A binder for this site has to satisfy several kinds of chemistry at once. The target, a DUF3846 domain-containing protein from Erysipelotrichaceae, presents oily methionine and aromatic side chains alongside acidic groups and a polar loop. Burying the oily parts is rewarding, but every polar group stripped of water needs a new partner.

Target sequence: MNEYAVYENGCLVRNSATEITLSVMQGAVRGLIENVSMFFPKLEQMGIDAWANEEGKLNRMEPSALVYQGNELVEVLTGPVLFTRYDNKGRTLPIKNEDFFLIGEELSDQIVLVKDDRPMMVSVLKM

Starting nanobody: QVQLQESGGGLEQAGDSLRLSCAASGLTYAIFRMGWFRQAPGKEREFVAYIIGPRGTTYYTNSVKGRFTISRDNAKNTVYLQMNSLKPEDTAVYYCARKDLPGDATEEEYYSYWGQGTQVTVSS

Modelled complex:
């Protein structure tokens, strides 16, 4: 089985599929995917990709991560964030067992954000 | 909100060299997954070269191997295509693109962000 990780609302969850197809990936983010690996440079340097819903803000998905460069908020990731690896041709590979814990560590700095009377756990990422 | 802008195209003689640049804006971060494609008049757009990953793994279509070199400068958020030993068949609009979909980097369908293109014309 080929493993991948999905992060939303403070929770990183292992998933598996017989093959990590585009359909599986788009199901994981609940829509069309876009690559957001640029906001996870340490993970990308290890060969780990990150993906989010390309229309997450338009579809009013809840924030999952706030991305800072210095003291400036430069991006808000919305909805599920999917993690996979990639090969030398950019094709999707499953994560390794240790990747789950490395991804979890990267996302571990979290805050509670209250929107419309609903609390949610949101990661704070420093680039 | 990634924007890509090619530059450096022009009219050259066969055997000459030309360097194309692709500046990324809207993001100040790494250009780890980039490719160059080209479209000659009356033909479909075709893969030329890509560079991916932190170590800069490169790959080239056969017709440009040994003549073209893709590179990048992370500090300038810019990707380059150095084109040496130009031939008339290299005449095309050259596009840079960012690979943001999973799949084989030689296939244009996995690239969602594209520049406007820069014309390269090589006369015999």
């Amino acid at each position: 089985m080929n493993e991948y990780a999905v992060y939303e609302n403070g929770c990183l969850v292992r998933n598996s599929a017989t093959e990590i197809t585009l359909s599986v990936m788009q199901g994981a983010v609940r829509g069309l995917i876009e690559n957001v690996s640029m906001f996870f440079p340490k993970l990308e340097q290890m060969g780990i990709d990150a993906w989010a819903n390309e229309e997450g803000k338009l579809n009013r998905m809840e924030p999952s991560a706030l991305v800072y460069q210095g003291n400036e908020l430069v991006e808000v990731l919305t909805g599920p964030v999917l993690f996979t690896r990639y090969d030398n041709k950019g094709r999707t590979l499953p994560i390794k067992n240790e990747d789950f814990f490395l991804i979890g560590e990267e996302l571990s700095d979290q805050i509670v954000l209250v929107k419309d009377d609903r609390p949610m756990m949101v990661s704070v990422l420093k680039m | 909100q990634v924007q890509l802008q090619e530059s450096g195209g022009g009219l050259e003689q066969a055997g000459d060299s030309l360097r194309l640049s692709c500046a990324a804006s809207g993001l100040t971060y790494a250009i780890f997954r980039m490719g160059w494609f080209r479209q000659a008049p009356g033909k479909e757009r075709e893969f030329v070269a890509y560079i991916i990953g932190p170590r800069g793994t490169t790959y080239y279509t056969n017709s440009v191997k040994g003549r073209f070199t893709i590179s990048r400068d992370n500090a300038k958020n810019t990707v380059y295509l150095q084109m040496n030993s130009l031939k008339p068949e290299d005449t095309a609009v050259y596009y840079c693109a960012r690979k943001d979909l999973p799949g084989d980097a030689t296939e244009e369908e996995y690239y969602s962000y594209w520049g406007q293109g820069t014309q390269v014309t090589v006369s015999s």

All structures were modelled, and every verdict on binding came from a calculation, not an experiment. Numbering runs sequentially along each chain, without an antibody scheme. Each trial mutated the nanobody's parent sequence, meaning the best design up to that point.

Trial 1 combined T28S, I52V and K99R. In the binder's CDR1, Thr28 hydrogen-bonded to target Gln69, while Ile52 in CDR2 grazed target Asn88 and Gly90. Lys99 in CDR3 lay against target Gly90 and hydrogen-bonded to its backbone. The variant came out behind in the prediction. It had no reliable pose, so its contacts could not explain why. Arginine keeps lysine's charge, but its broader tip may have fitted poorly against the target loop.

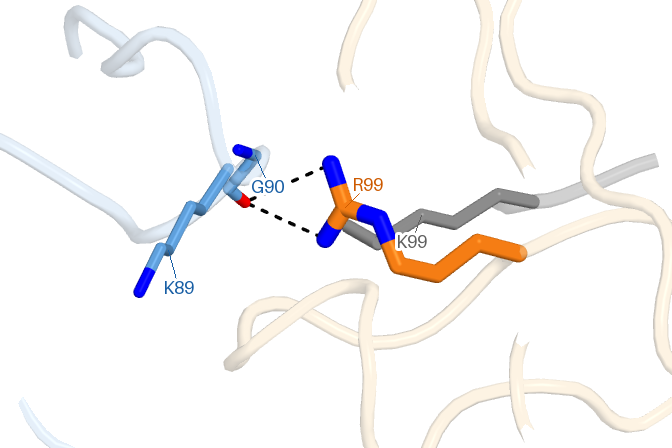
K99R near target Lys89 and Gly90, with the old side chain gray, the new one orange and target residues blue. Each close-up shows one of several predicted models, with close polar atoms joined by dashes; the text goes by what most predictions agree on, which may be fewer bonds.

Trial 2 introduced R33H, Y50W and D100G. The binder's Arg33 formed a salt bridge with target Asp49, Tyr50 hydrogen-bonded to the backbone of target Asn88, and Asp100 paired backbone to backbone with target Asn35. Predicted binding was reduced, and the model settled on no clear arrangement. Histidine is short and mostly uncharged, tryptophan lacks the hydroxyl, and glycine loosens a loop, so any of them could have contributed.

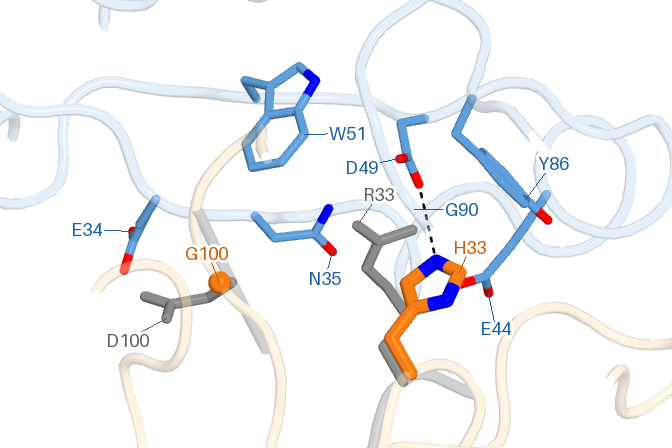
R33H and D100G, with target residues including Asn35, Asp49 and Trp51.

Y29L and P102Q, in trial 3, changed residues facing hydrophobic surfaces. Binder Tyr29 rested on target Met38 and Phe39, and Pro102 nestled among target Leu22, Met25, Ile33 and Trp51. The calculation disfavored the pair and left its placement uncertain. Glutamine probably suited those oily surroundings poorly, and it also gave up proline's rigidity.

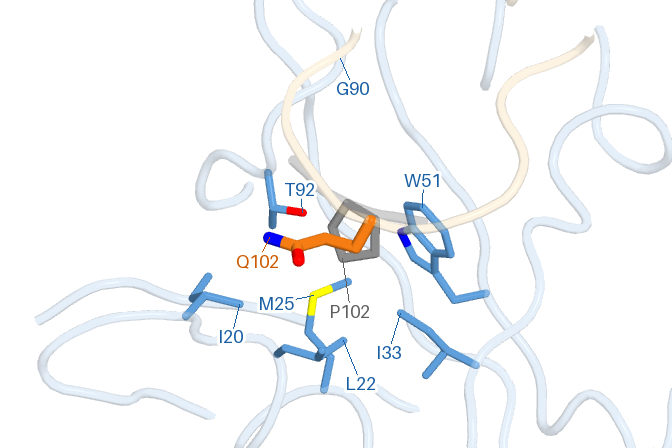
P102Q among target Leu22, Met25, Ile33 and Trp51.

Trial 4 neutralized CDR3 aspartates with D100M and D104Q. Asp100 held the backbone pairing with target Asn35, and Asp104 leaned on target Arg91. This was a poorer predicted binder, without a dependable pose. Main-chain bonds can survive a substitution in principle, so the cost may have come from altered loop shape or lost attraction to the arginine.

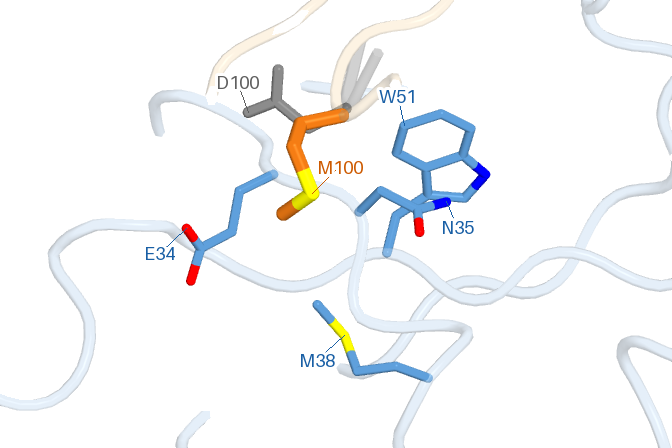
D100M beside target Glu34, Asn35, Met38 and Trp51.

In trial 5, Y50I and A105L altered residues bordering the target's polar loop. Binder Tyr50 bonded to the main chain of target Asn88, and the backbone of Ala105 to that of target Lys89. The combination was predicted to be deleterious, and no trustworthy complex emerged. Isoleucine cannot supply a hydroxyl, and leucine may have crowded the closely paired backbones.

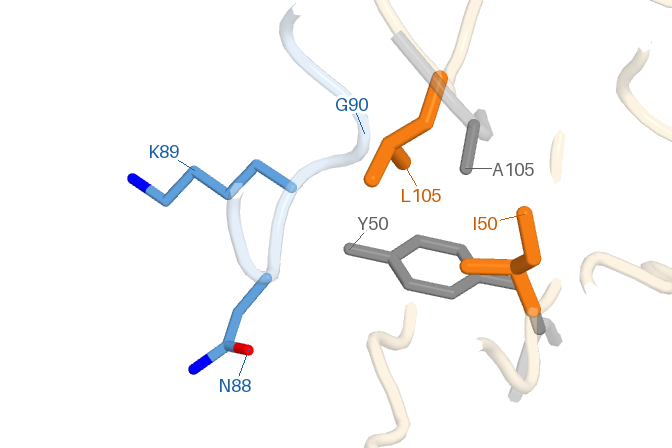
A105L and Y50I by target Asn88, Lys89 and Gly90.

Trial 6 tested G103Q and A105D in CDR3. Gly103 lightly touched target Lys89, Gly90 and Arg91, next to the backbone bond made by binder Ala105. The variant fell behind in the prediction and could not be placed with confidence. Aspartate might have seemed a match for these basic neighbors, but charge near paired backbones can be costly to desolvate, and position 103 may have lacked room for a side chain.

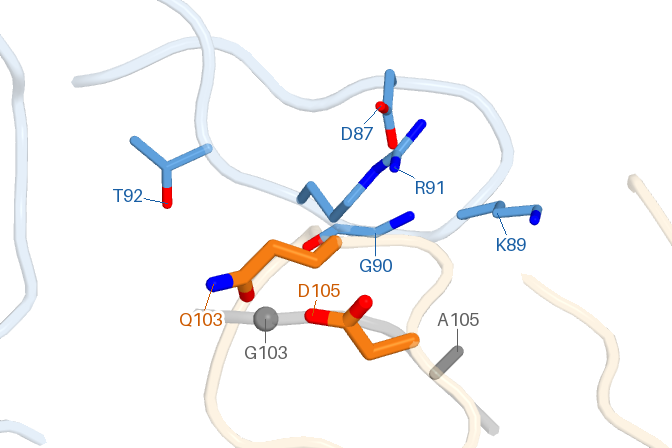
G103Q and A105D laid onto the parent's pose, near target Lys89, Gly90 and Arg91.

Trial 7 made A30S and F32L in CDR1. Ala30 had no consistent partner, whereas Phe32 packed against target Glu44. Predicted binding was improved, and this became the parent sequence. Ser30 now hydrogen-bonded to target Glu44, while Leu32 preserved the packing there. Farther away, binder Gly103 gained a backbone bond with target Gly90, and Pro102 lost touch with target Leu22. Giving the carboxylate a hydroxyl partner plausibly helped, although the mutations were never tested separately.

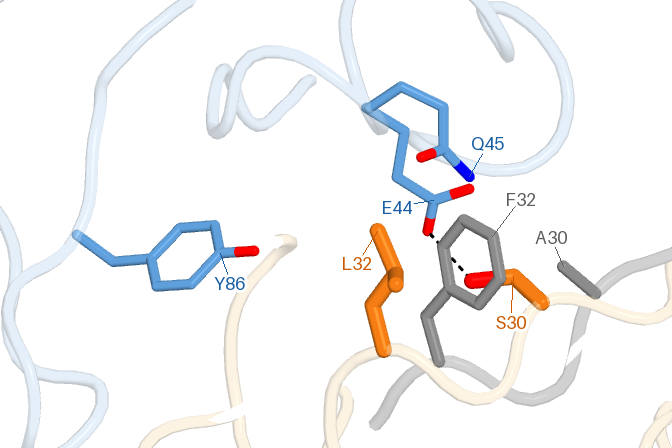
F32L and A30S with target Glu44, Gln45 and Tyr86.

Trial 8 brought together L27V, Y50Q and P102F. In the new parent, Leu27 contacted target Phe39 and Val74, Tyr50 still bonded to target Asn88, and Pro102 sat against target Met25, Ile33 and Trp51. The calculation strongly disfavored the variant and offered no credible pose. Phenylalanine is hydrophobic, so if position 102 was responsible, oiliness alone could not replace proline's compact ring.

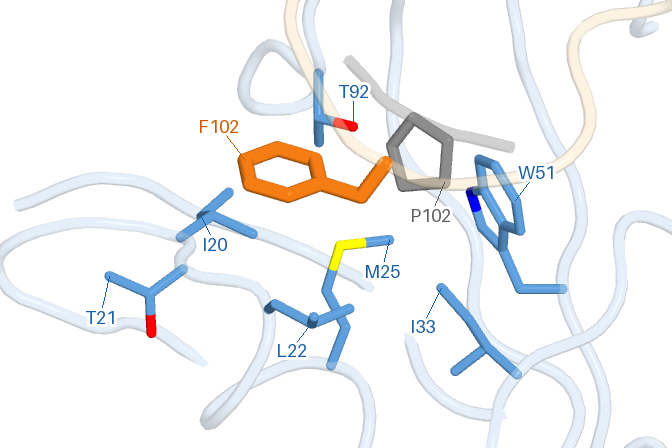
P102F with target residues including Leu22, Met25, Ile33 and Trp51.

The mutations in trial 9 were T28I, D100N and A105S. Binder Thr28 now rested on target Met127, Asp100 only brushed target Asn35 and Trp51, and Ala105 kept its backbone bond to target Lys89. The variant came out far ahead in the prediction and took over as the parent sequence. Asn100 restored the backbone pairing with target Asn35 and added a side-chain bond to that residue's main chain. Ser105 similarly reinforced the link to target Lys89. Ile28 merely grazed target Met38, but binder Tyr29 gained packing on target Phe39 and Met127, and Arg33 on target Asn35. Binder Lys99 lost its packing on target Gly90 while keeping the hydrogen bond. Small polar side chains that grip the target's backbone offered a likely explanation, though no single mutation could claim the gain.

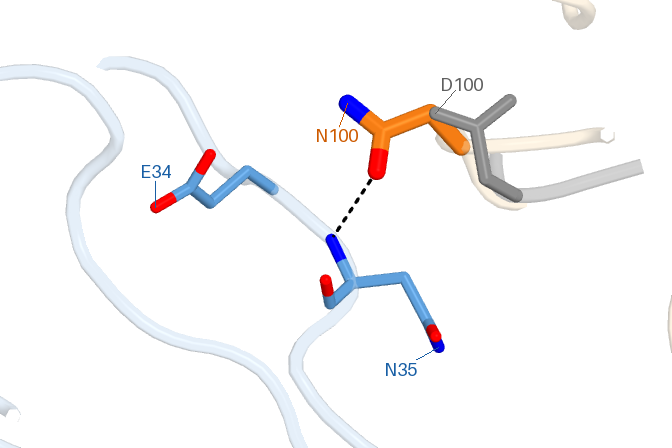
D100N next to target Glu34 and Asn35.

Trial 10 paired L27S with the reversions I28T and N100D. Binder Leu27 and Ile28 each skimmed target Met38, and Asn100 bonded to target Asn35. Predicted binding was sharply reduced. Ser27 found no steady partner, and Asp100 was left barely in reach of target Asn35 and Trp51. Thr28 packed on target Met38 and Phe39, while binder Tyr29 lost both of these as well as target Met127. A new hydrogen bond from binder Arg33 to target Asn35 evidently did not compensate. Aspartate's side chain cannot donate a hydrogen bond as asparagine's does, which may explain part of the loss, but the CDR1 rearrangement could have mattered as much.

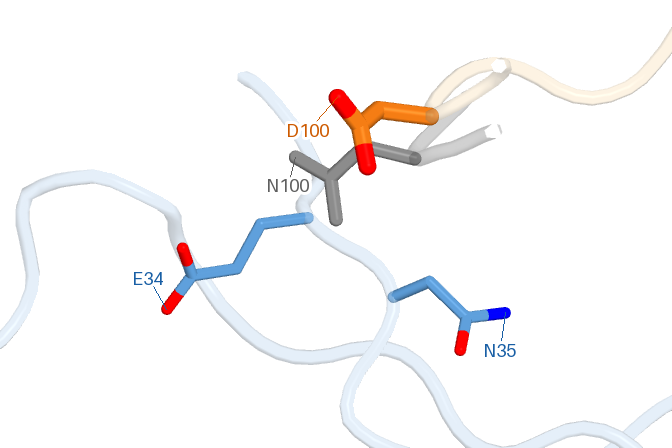
N100D next to target Glu34 and Asn35.

Trial 11 applied L32P, R33K and P102N. Binder Leu32 packed on target Glu44, Arg33 touched target Asn35 and bridged to Asp49, and Pro102 occupied its hydrophobic site, again including target Leu22. The result was a much poorer predicted binder with no well-defined pose. Proline may have distorted CDR1, lysine may have lacked arginine's reach, and asparagine placed a polar group where a nonpolar ring had been.

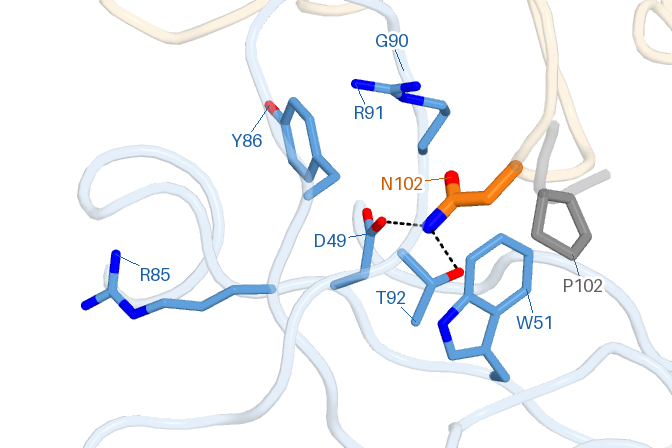
P102N with target residues including Asp49, Trp51 and Thr92.

R33M, G53Y and G103F made up trial 12. Binder Arg33 held the salt bridge to target Asp49, Gly53 in CDR2 just reached target Tyr86, and Gly103 paired with the backbone of target Gly90. These changes were predicted to be highly deleterious, and the pose became unreliable. Methionine cannot form a salt bridge, and aromatic rings were probably hard to accommodate where glycines had been.

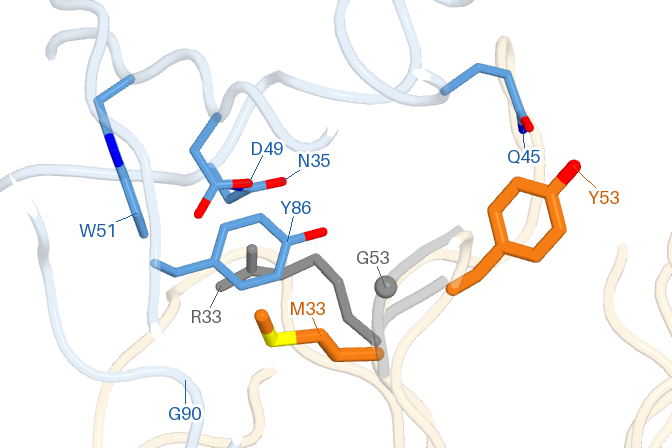
R33M and G53Y laid onto the parent's pose, near target Asn35, Asp49 and Tyr86.

Trial 13 used G53Y with K99Q and S105W. Binder Gly53 lay near target Tyr86, Lys99 bonded to the backbone of target Gly90, and Ser105 to that of target Lys89. The variant finished far behind in the prediction, with its orientation unresolved. Tryptophan likely overfilled a spot that had accepted alanine and serine, although the added tyrosine and the lost charge were also suspects.

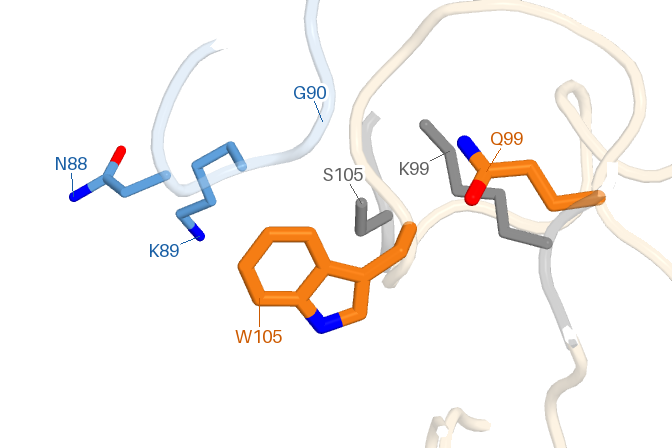
S105W and K99Q against target Asn88, Lys89 and Gly90.

Trial 14 placed threonines in CDR3 through K99T and G103T. Both original residues hydrogen-bonded to the backbone of target Gly90, Lys99 by its side chain and Gly103 by its main chain. The calculation heavily disfavored the pair and produced no convincing complex. Threonine was perhaps too short to stand in for lysine and too bulky to stand in for glycine.

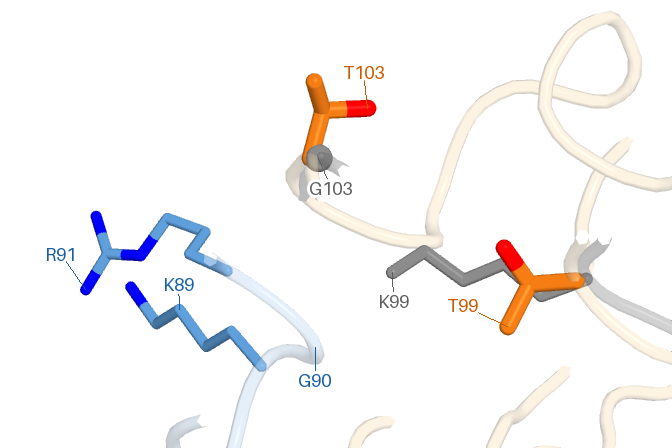
G103T and K99T by target Lys89, Gly90 and Arg91.

Trial 15 combined I28L and P102R. Binder Ile28 had only glancing contact with target Met38, while Pro102 packed on target Leu22, Met25, Ile33 and Trp51. Predicted binding dropped steeply, and no secure pose was found. The leucine swap was chemically mild, so the likelier cause was a long, charged arginine in a site that seemed to prefer a compact nonpolar ring.

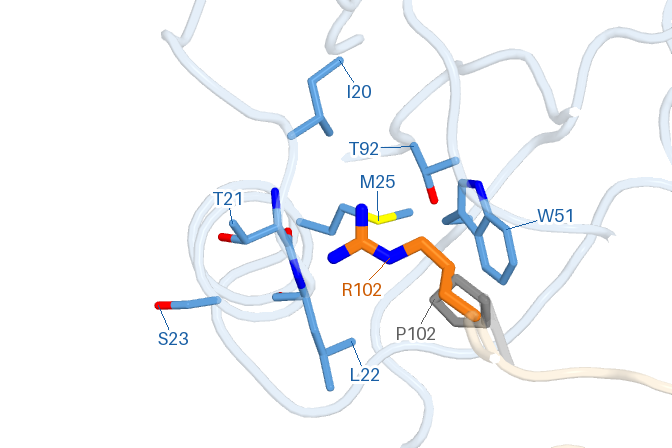
P102R laid onto the parent's pose, near target Leu22, Met25 and Trp51.

The best design overall came from trial 9 and carried T28I, A30S, F32L, D100N and A105S. It was a far better predicted binder than the starting nanobody, and its interface was modelled with confidence.

Final sequence: QVQLQESGGGLEQAGDSLRLSCAASGLIYSILRMGWFRQAPGKEREFVAYIIGPRGTTYYTNSVKGRFTISRDNAKNTVYLQMNSLKPEDTAVYYCARKNLPGDSTEEEYYSYWGQGTQVTVSS

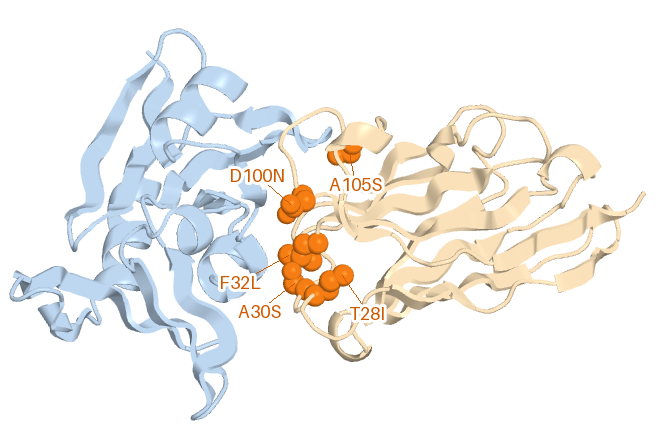
The whole final complex, with the target pale blue, the binder pale orange and the side chains that differ from the start as orange spheres.

For this target, the predictions favor a CDR3 that combines hydrophobic packing with hydrogen bonds to the target's backbone. In the preferred design, binder Pro102 fits against target Leu22, Met25, Ile33 and Trp51, with Leu101 also on target Ile33. A neutral amide at binder position 100 engages target Asn35, while Lys99, Gly103 and a small hydroxyl at 105 hold target Lys89 and Gly90. In CDR1, the models favor an aromatic Tyr29 on target Met38, Phe39 and Met127, Ser30 and Leu32 at target Glu44, and Arg33 opposite target Asp49. From CDR2, Tyr50 offers its hydroxyl to the backbone of target Asn88.

The calculations disfavored every variant that replaced binder Arg33, Tyr50, Lys99 or Pro102, enlarged Gly53 or Gly103, or put bulk or charge at 105. Because mutations always came in groups, these are changes to avoid provisionally, and none was shown to be harmful on its own.